# Nanobody substitutions against an AlpA family regulator

The target is the AlpA family transcriptional regulator from Pelomonas saccharophila.

Target sequence: MARLLRIESVLAQTGQARTTHYECVAAGTMTSPIKIGPRASAWPDDEVDAIVKARIGGATDDDLRRLVTRLHAERKALAAQREASHAA

Starting nanobody (numbered sequentially, not by an antibody scheme): QVQLQESGGGLVQPGGSLRLSCAASGSISSLVAMGWYRQTPGNQRELVATIFSSGKTKYADSLKGRFTISRENAENTVYLQMNSLKPEDTAIYYCKYDQRDDDDDYEPYWGQGTQVTVSS

A model of the two together, with the target as the first chain:
Amino acid sequence: MARLLRIESVLAQTGQARTTHYECVAAGTMTSPIKIGPRASAWPDDEVDAIVKARIGGATDDDLRRLVTRLHAERKALAAQREASHAA
Amino acid sequence: QVQLQESGGGLVQPGGSLRLSCAASGSISSLVAMGWYRQTPGNQRELVATIFSSGKTKYADSLKGRFTISRENAENTVYLQMNSLKPEDTAIYYCKYDQRDDDDDYEPYWGQGTQVTVSS
């Protein structure tokens, strides 16, 4: 079951300061947020969990960038499935 | 809205140097980072360098210290000094400007790109 986490919940899971979290987003070692409203952003919980587990396993920044690239590609696959609806 | 103006690209011989610049204007908020990415046809955009609001920098490992990112704090302008250029550095280089507001609304902005061609 996928859930979308707001920043406070993300920080509780990563143990990072808010500034550090956004630096990771900017440097590609955390996934980009998804807009859930005009002024509201969130992160998929499975992505946050994957990144936390990778860090526990000793992932380097390059490892994390590769993981983030894969996670973003998985988002595109979900969008493609929606567009490929057979209902029409 | 933030607008980015890139400049400094062009054609250069192997071993040469270029200095890219990118100026941000418009609805500027709390800076997270400015940076440079590059892309070749058929490939994903890849990080070249990032400079954070603190002044800390990060680089792609593959550049082996040939590129230097710097920022002018007062002008919201970032520079990429590219030295010892190789044909493999040929790409479209994109400026990125990352900011957030008080509502945690993360706002990445991209430039339109500037072509760098390294060819003899």
């Amino acid at each position: 079951m996928a859930r979308l986490l707001r920043i406070e919940s993300v920080l509780a899971q990563t143990g990072q300061a808010r500034t550090t979290h956004y630096e990771c987003v900017a440097a590609g070692t955390m996934t980009s947020p998804i807009k859930i409203g005009p002024r509201a952003s969130a992160w998929p919980d499975d992505e946050v969990d994957a990144i936390v587990k990778a860090r526990i396993g000793g992932a380097t920044d390059d490892d994390l960038r590769r993981l983030v690239t894969r996670l973003h590609a998985e988002r595109k696959a979900l969008a493609a499935q929606r567009e490929a609806s057979h209902a029409a | 809205q933030v607008q980015l103006q890139e400049s400094g690209g062009g054609l250069v011989q192997p071993g040469g140097s270029l200095r890219l610049s990118c100026a941000a204007s418009g609805s500027i908020s709390s800076l997270v980072a400015m940076g440079w990415y590059r892309q070749t046809p058929g490939n994903q955009r890849e990080l070249v360098a990032t400079i954070f609001s603190s002044g800390k920098t990060k680089y792609a490992d593959s550049l082996k210290g040939r590129f230097t990112i710097s920022r002018e704090n007062a002008e919201n302008t970032v520079y990429l000094q590219m030295n010892s250029l190789k044909p493999e550095d040929t790409a479209i280089y994109y400026c990125k400007y990352d900011q957030r507001d008080d509502d945690d609304d993360y706002e990445p902005y991209w430039g339109q790109g500037t072509q760098v061609t390294v060819s003899s």

Every structure and outcome here is a computational prediction, not a laboratory measurement.

## Variant 1

Problem: Is the nanobody predicted to bind the target better with p.Phe52Tyr/p.Asp103Ser/p.Asp104Pro?

Solution: No, far worse, so the starting design stays. In that design, Phe52 in CDR2 rests against target Glu23 and Ala27, while Asp103 and Asp104 in CDR3 form salt bridges with target Arg39 and Arg18, respectively. The variant has no reliable pose. Losing both charges may contribute, and proline also lacks a backbone NH for hydrogen bonding.

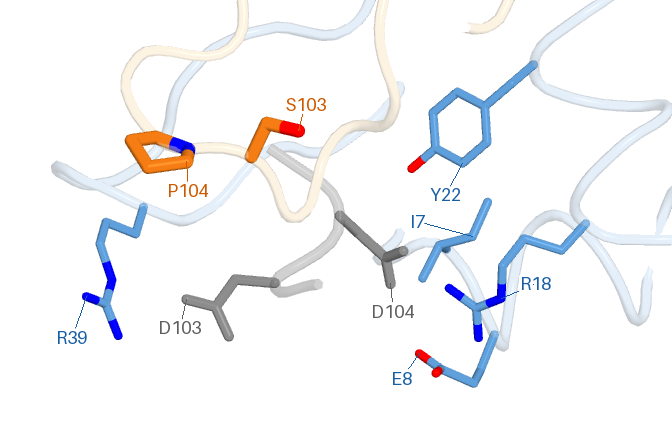
Substitutions p.Asp104Pro/p.Asp103Ser overlaid on the earlier pose, with old side chains gray, new ones orange, and target residues including Arg18, Tyr22 and Arg39 blue. In every panel, a dashed line is a polar contact in that particular model; a bond that most other predictions lack is treated as absent in the text.

## Variant 2

Problem: Rank p.Asp98Ala/p.Arg100Tyr against the best design so far: which is predicted to bind more strongly?

Solution: The starting design. In the variant's CDR3, Ala98 gives up the aspartate's contact with target Ala26, while Tyr100 still lies against target Tyr22. Binder Asp103 gains packing with target Arg39, but Phe52 loses target Ala27. Poorer coverage of these two helical alanines may explain the decline.

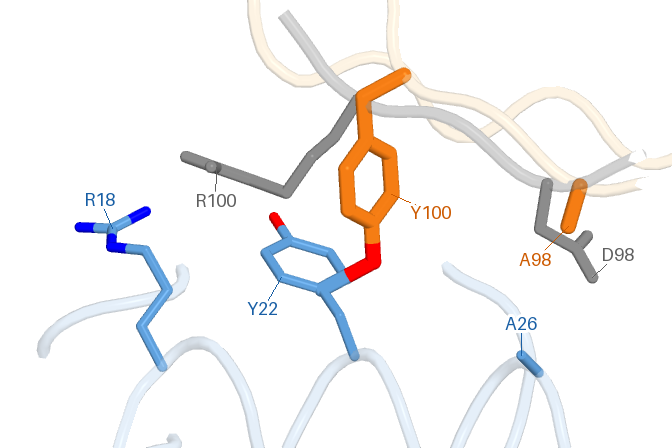
Substitutions p.Arg100Tyr/p.Asp98Ala beside target Arg18, Tyr22 and Ala26.

## Variant 3

Problem: Would p.Phe52Met/p.Asp98Tyr/p.Asp104Glu outcompete the best design so far for the target?

Solution: No, it is predicted to lose heavily, and no dependable pose emerges. Met52 removes a ring from the target helix, Tyr98 adds bulk near target Ala26, and Glu104 lengthens the partner of target Arg18. Any of these could spoil the fit.

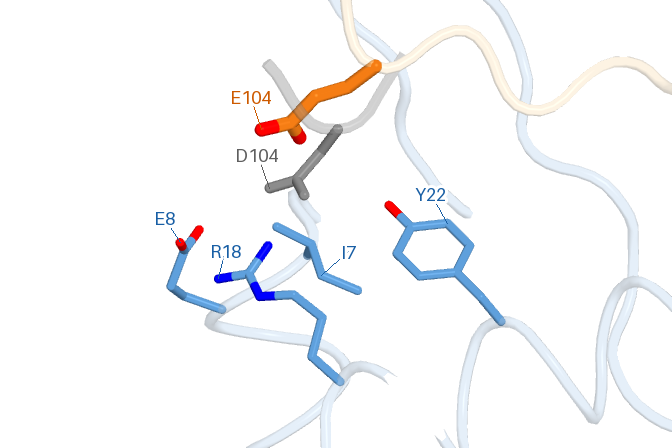
Substitution p.Asp104Glu overlaid on the earlier pose, near target Ile7, Arg18 and Tyr22.

## Variant 4

Problem: Does predicted binding improve with p.Asp98Asn/p.Asp105Ser/p.Tyr106Thr?

Solution: No, it worsens. Asn98 keeps the contact with target Ala26, but Ser105 forfeits a salt bridge to target Lys35. Tyr106 in CDR3 spans target Tyr22, Val25 and Pro33, whereas threonine reaches only Tyr22. These losses probably outweigh a new bridge from binder Asp104 to target Arg6.

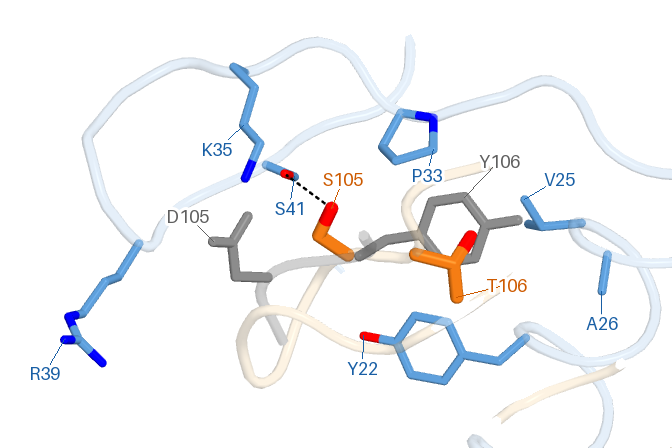
Substitutions p.Tyr106Thr/p.Asp105Ser with target Tyr22, Val25, Pro33 and Lys35.

## Variant 5

Problem: Which should bind more strongly, p.Phe52Arg/p.Arg100Glu/p.Tyr106Val or the best design so far?

Solution: The starting design, by a wide predicted margin. Glu100 could in principle attract target Arg18, which the original arginine would repel. The variant cannot be placed with confidence, however, perhaps because it loses two aromatic rings that cover the target helix.

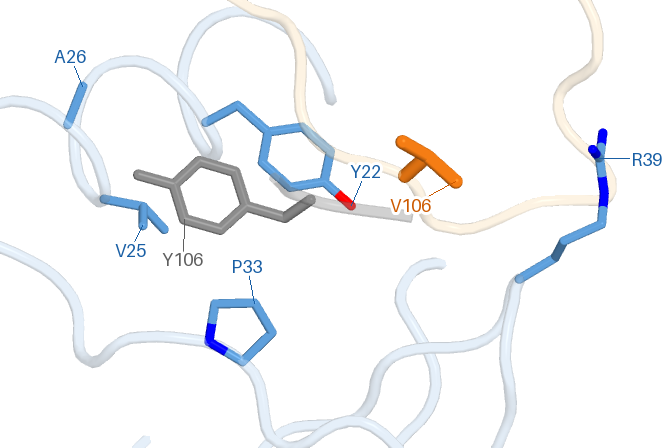
Substitution p.Tyr106Val near target Tyr22, Val25 and Pro33.

## Variant 6

Problem: Would p.Lys58Arg/p.Arg100Tyr outcompete the best design so far?

Solution: Plausibly not; they are predicted to be evenly matched, and the starting design stays. In CDR2, Arg58 trades the lysine's salt bridge with target Asp61 for packing against the like-charged target Arg65, which framework Leu47 stops touching. Tyr100 keeps contact with target Tyr22 and removes a positive charge near target Arg18. Gains and losses may cancel.

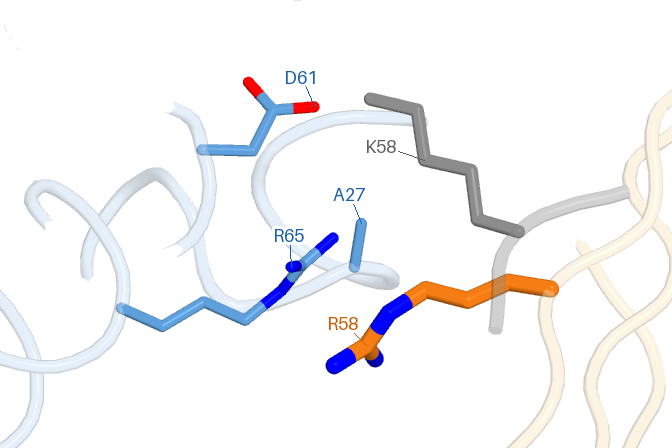
Substitution p.Lys58Arg with target Ala27, Asp61 and Arg65.

## Variant 7

Problem: Is the nanobody expected to bind better with p.Phe52Lys/p.Arg100Ile/p.Tyr106Thr?

Solution: No, far worse, with no trustworthy pose. Lys52 might pair with target Glu23, and Ile100 offers target Tyr22 a nonpolar neighbor. As in variant 5, though, the binder's rings at 52 and 106 both disappear, which suggests that a matching charge cannot replace their packing.

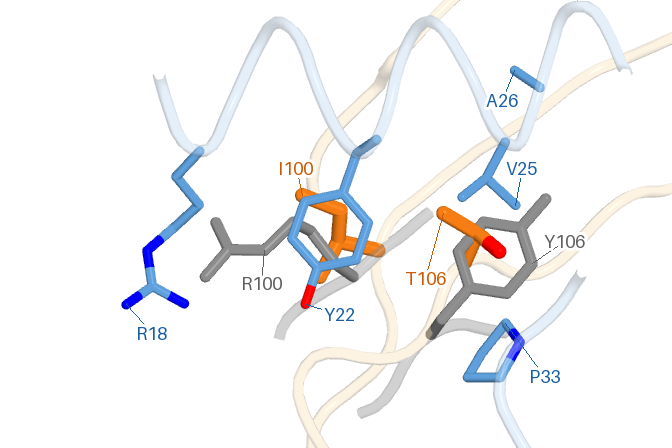
Substitutions p.Tyr106Thr/p.Arg100Ile beside target Arg18, Tyr22, Val25 and Pro33.

## Variant 8

Problem: Rank p.Phe52Arg/p.Lys96Trp/p.Asp105Tyr against the best design so far: which should bind more strongly?

Solution: The starting design is predicted to be far stronger. The variant removes the Phe52 ring and the charge that pairs with target Lys35, and it puts bulky tryptophan where Lys96 in CDR3 only grazes target Ala26. Its pose is too uncertain to show which matters most.

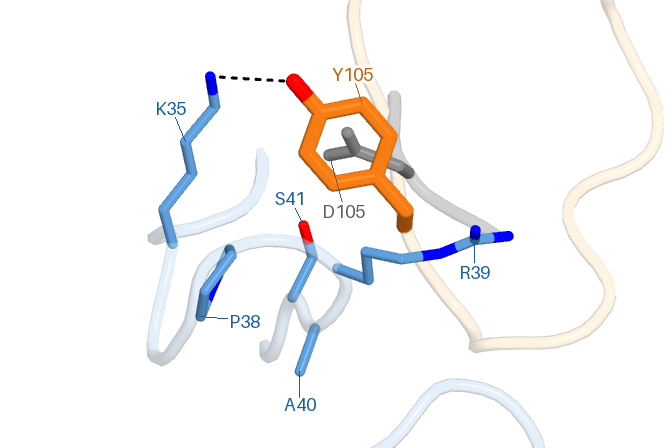
Substitution p.Asp105Tyr near target Lys35, Arg39 and Ser41.

## Variant 9

Problem: Would p.Leu31Phe/p.Lys58Arg/p.Arg100Tyr outcompete the best design so far?

Solution: Yes, it is predicted to, and all three substitutions carry forward. Tyr100 lies against target Arg18 and Tyr22, and Arg58 again leaves target Asp61 for Arg65. Target Glu23 exchanges its salt bridge with binder Lys56 for hydrogen bonds with Ser53 and Ser54 and packing with Val32. Framework Tyr37 and Leu47 lose their contacts.

Only Phe31 in CDR1 distinguishes this from variant 6, so it makes the difference in this combination. Like the leucine, it has no lasting target contact, so it may act by repositioning the loops.

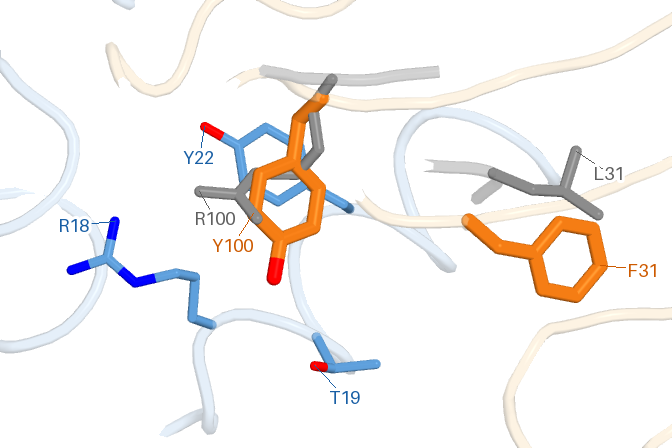
Substitutions p.Arg100Tyr/p.Leu31Phe with target Arg18, Thr19 and Tyr22.

## Variant 10

Problem: Does predicted binding improve with p.Val32Asn/p.Tyr100Ala/p.Asp104Thr?

Solution: No, it is worse than in variant 9. Asn32 gains a hydrogen bond to the backbone of target Tyr22, and Thr104 bonds to target Arg6 and Ser41. However, target Arg18 loses both the Tyr100 ring and the Asp104 salt bridge, while target Glu23 loses valine packing and bonds to the CDR2 serines. The new contacts apparently do not compensate.

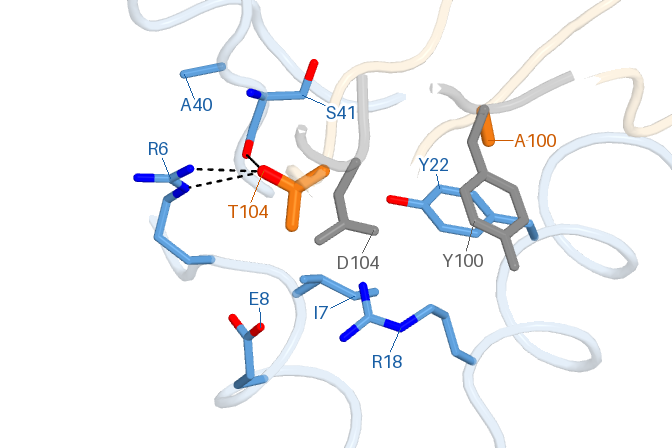
Substitutions p.Asp104Thr/p.Tyr100Ala among target Arg6, Arg18, Tyr22 and Ser41.

## Variant 11

Problem: Which should bind more strongly, p.Ser53Asp/p.Asp103Met or the best design so far?

Solution: Neither; they look equivalent in the prediction, so variant 9 stays. Asp53 loses the serine's hydrogen bonds to target Glu23, and binder Ser54 loses one too. Met103 merely brushes target Arg39, where aspartate makes a salt bridge. The contacts do not explain why these losses are tolerated.

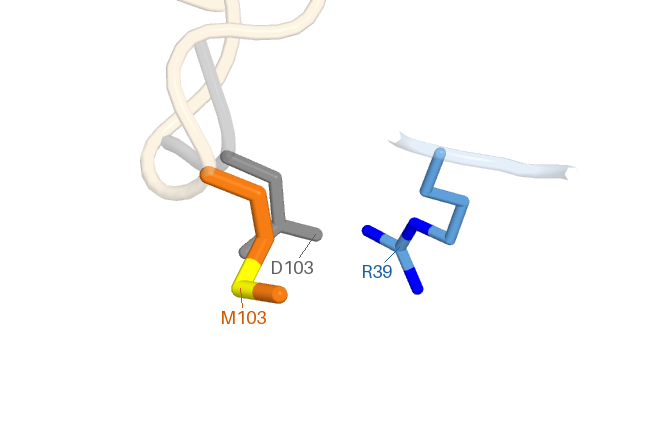
Substitution p.Asp103Met beside target Arg39.

## Variant 12

Problem: Would p.Ile28Leu/p.Asp103Tyr outcompete the best design so far?

Solution: Plausibly not; the prediction has them about level, and neither substitution is kept. Position 28 in CDR1 makes no consistent contact either way. Tyr103 preserves packing against target Arg39 and replaces the salt bridge with a hydrogen bond, seemingly an even trade.

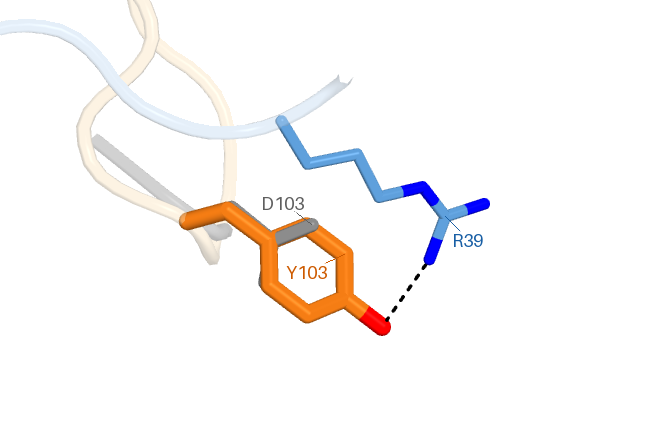
Substitution p.Asp103Tyr beside target Arg39.

## Variant 13

Problem: Is the nanobody predicted to bind better with p.Phe52Ile/p.Asp98Met/p.Tyr100Phe?

Solution: No, far worse, and its placement is unreliable. In variant 9, Phe52 covers target Glu23, Ala26 and Ala27, a surface that branched isoleucine may fit poorly. Met98 also brings a longer side chain near target Ala26, and Phe100 lacks the tyrosine hydroxyl, so the cause remains open.

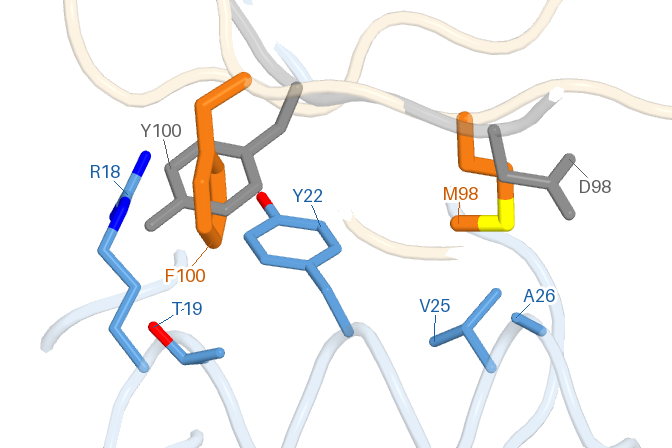
Substitutions p.Tyr100Phe/p.Asp98Met with target Arg18, Thr19, Tyr22 and Ala26.

## Variant 14

Problem: Rank p.Val32Ile/p.Ser53Thr/p.Tyr106Val against the best design so far: which is predicted to bind more strongly?

Solution: Variant 9 keeps the lead. Ile32 retains target Tyr22 but loses Glu23, and Thr53 touches that glutamate without the serine's hydrogen bonds. Val106 reaches target Tyr22 and Pro33 but no longer Val25. Together, these changes probably loosen the fit along the helix.

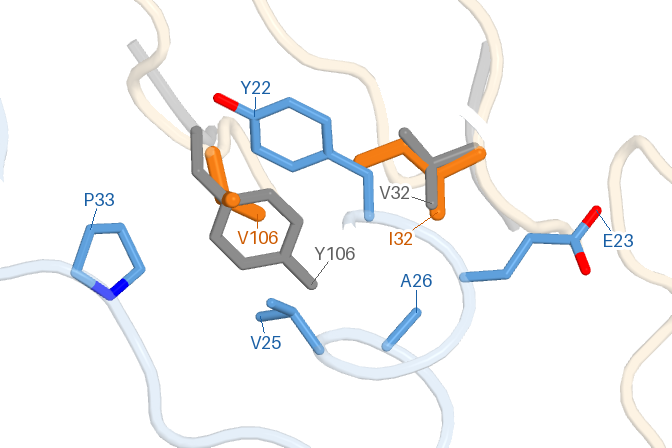
Substitutions p.Tyr106Val/p.Val32Ile near target Tyr22, Glu23, Val25 and Pro33.

## Variant 15

Problem: Would p.Phe52Glu/p.Arg58Tyr outcompete the best design so far?

Solution: No, it is expected to lose by a wide margin. Glu52 abandons target Ala26 and Ala27 and places a negative charge beside target Glu23, which loses a hydrogen bond to binder Ser54. Tyr58 removes the like-charge pairing with target Arg65 but hardly reaches it. Repulsion and lost packing plausibly outweigh a new bond from binder Tyr100 to target Thr19.

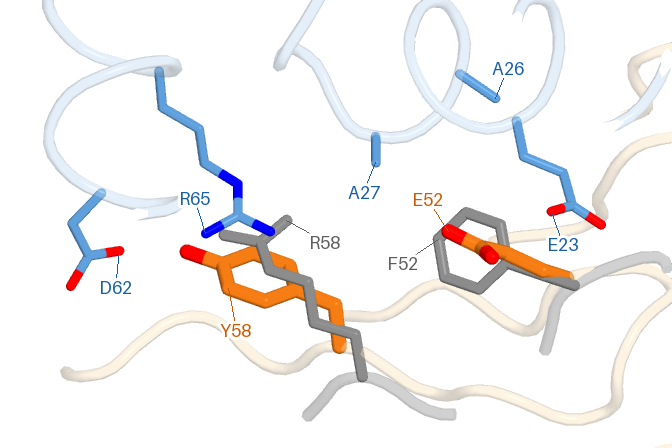
Substitutions p.Phe52Glu/p.Arg58Tyr with target Glu23, Ala26, Ala27 and Arg65.

## Variant 16

Problem: Does predicted binding improve with p.Ser53Ala/p.Tyr100Phe/p.Asp104His?

Solution: No, it becomes far worse, with no convincing pose. Ala53 lacks the hydroxyl that bonds to target Glu23, Phe100 also drops a hydroxyl, and His104 cannot reproduce the salt bridge to target Arg18. Because variant 11 tolerates losing the Ser53 bonds, suspicion falls more on the CDR3 changes.

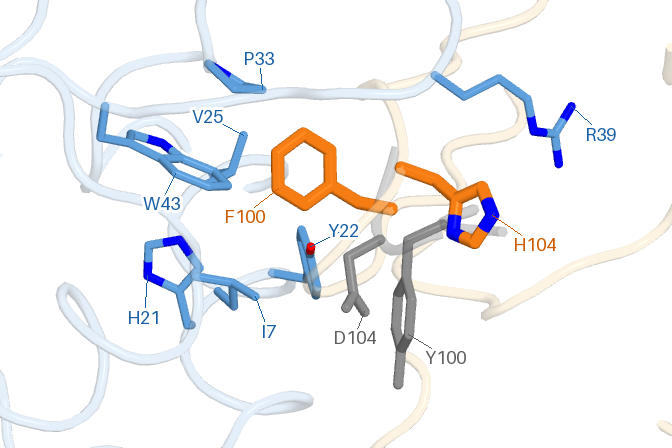
Substitutions p.Asp104His/p.Tyr100Phe overlaid on the earlier pose, near target Ile7, His21, Tyr22 and Trp43.

## Variant 17

Problem: Which should bind more strongly, p.Ser54Tyr/p.Asp101Pro or the best design so far?

Solution: Variant 9, by a large predicted margin. There, Ser54 bonds to target Glu23 through both backbone and side chain, and Asp101 in CDR3 forms a salt bridge with target Arg39. The new variant has no settled pose. Tyrosine may crowd the glutamate, while proline removes a charge and could distort the loop.

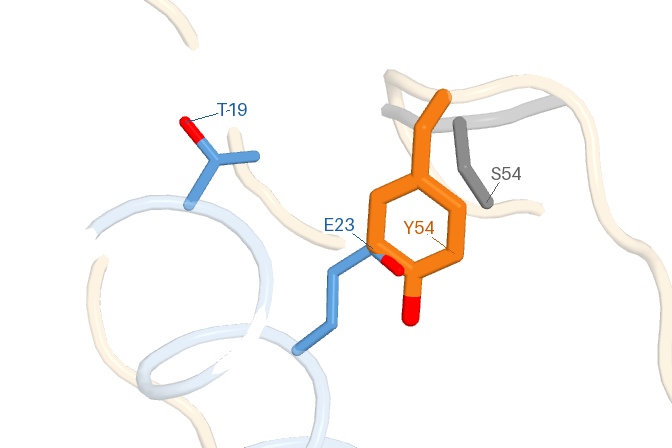
Substitution p.Ser54Tyr overlaid on the earlier pose, near target Thr19 and Glu23.

## Variant 18

Problem: Would p.Asp98Ala/p.Asp103Tyr/p.Pro108Glu outcompete the best design so far?

Solution: Yes, the prediction favors it, and all three substitutions are kept. Tyr103 again swaps the salt bridge with target Arg39 for a hydrogen bond, and the backbone of binder Tyr106 gains a bond to target Lys35. Ala98 loses target Ala26, while position 108 in CDR3 has no stable contact before or after.

Tyr103 also appears in a tie (variant 12) and Ala98 in a loss (variant 2). The gain may therefore depend on Glu108 or on how the combination shapes the loop.

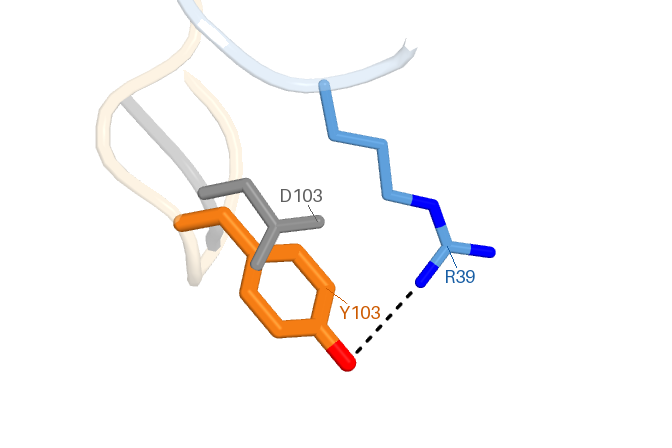
Substitution p.Asp103Tyr with target Arg39.

## Variant 19

Problem: Is the nanobody predicted to bind better with p.Ser30Arg/p.Asp105Ile?

Solution: Yes, better than variant 18, and both substitutions are kept. Ile105 gives up the aspartate's salt bridge to target Lys35 and hydrogen bond to Ser41, and nestles against target Arg39 and Ala40. Binder Tyr100 gains a hydrogen bond to target Thr19, although Tyr106 loses backbone bonds to target Lys35 and Ser41. Nonpolar packing may be worth more here than a charge that must shed water. Position 30 in CDR1 has no persistent contact either way, but Arg30 could contribute indirectly.

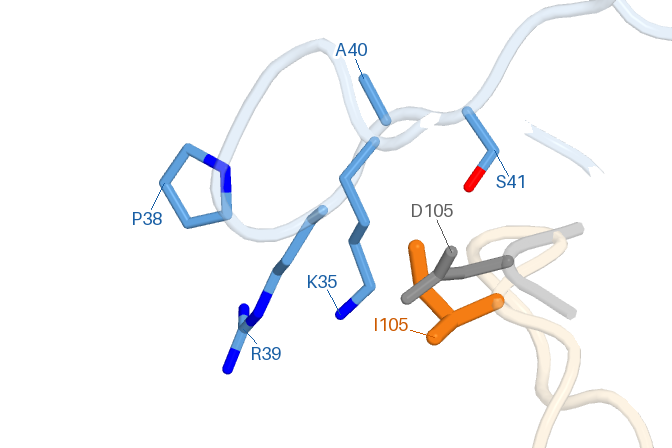
Substitution p.Asp105Ile among target Lys35, Arg39, Ala40 and Ser41.

## What the target wants from a binder

Variant 19 is the best design overall, with a confidently modelled interface and far better predicted binding than the start. It carries p.Ser30Arg/p.Leu31Phe/p.Lys58Arg/p.Asp98Ala/p.Arg100Tyr/p.Asp103Tyr/p.Asp105Ile/p.Pro108Glu.

Final sequence: QVQLQESGGGLVQPGGSLRLSCAASGSISRFVAMGWYRQTPGNQRELVATIFSSGKTRYADSLKGRFTISRENAENTVYLQMNSLKPEDTAIYYCKYAQYDDYDIYEEYWGQGTQVTVSS

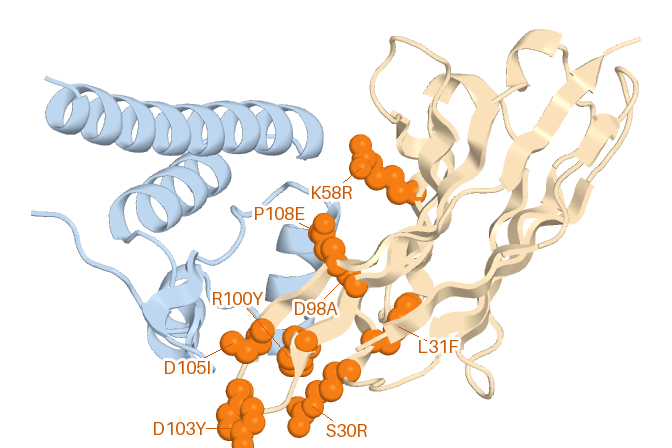
The final complex, with the target pale blue, the binder pale orange, and side chains that differ from the start as orange spheres.

The predictions favor aromatic rings along the target helix: Phe52 on target Glu23, Ala26 and Ala27, Tyr100 on target Arg18 and Tyr22, and Tyr106 across target Tyr22, Val25, Ala26 and nearby Pro33. Binder Val32 packs alongside them. The favored polar partners are Asp104 for target Arg18 and the small Ser53 and Ser54 for target Glu23, although Ser53 appears replaceable.

Around target Arg39 and Ala40, the predictions accept uncharged Tyr103 and Ile105, so not every salt bridge needs preserving. They also favor Phe31, which shows that a residue can matter without a steady contact of its own.

The predictions argue against replacing binder Phe52, Asp104 or Tyr106, and especially against setting a negative charge at position 52 beside target Glu23. Every variant altering one of these three fares worse, though always with other substitutions present, so their individual importance remains an inference.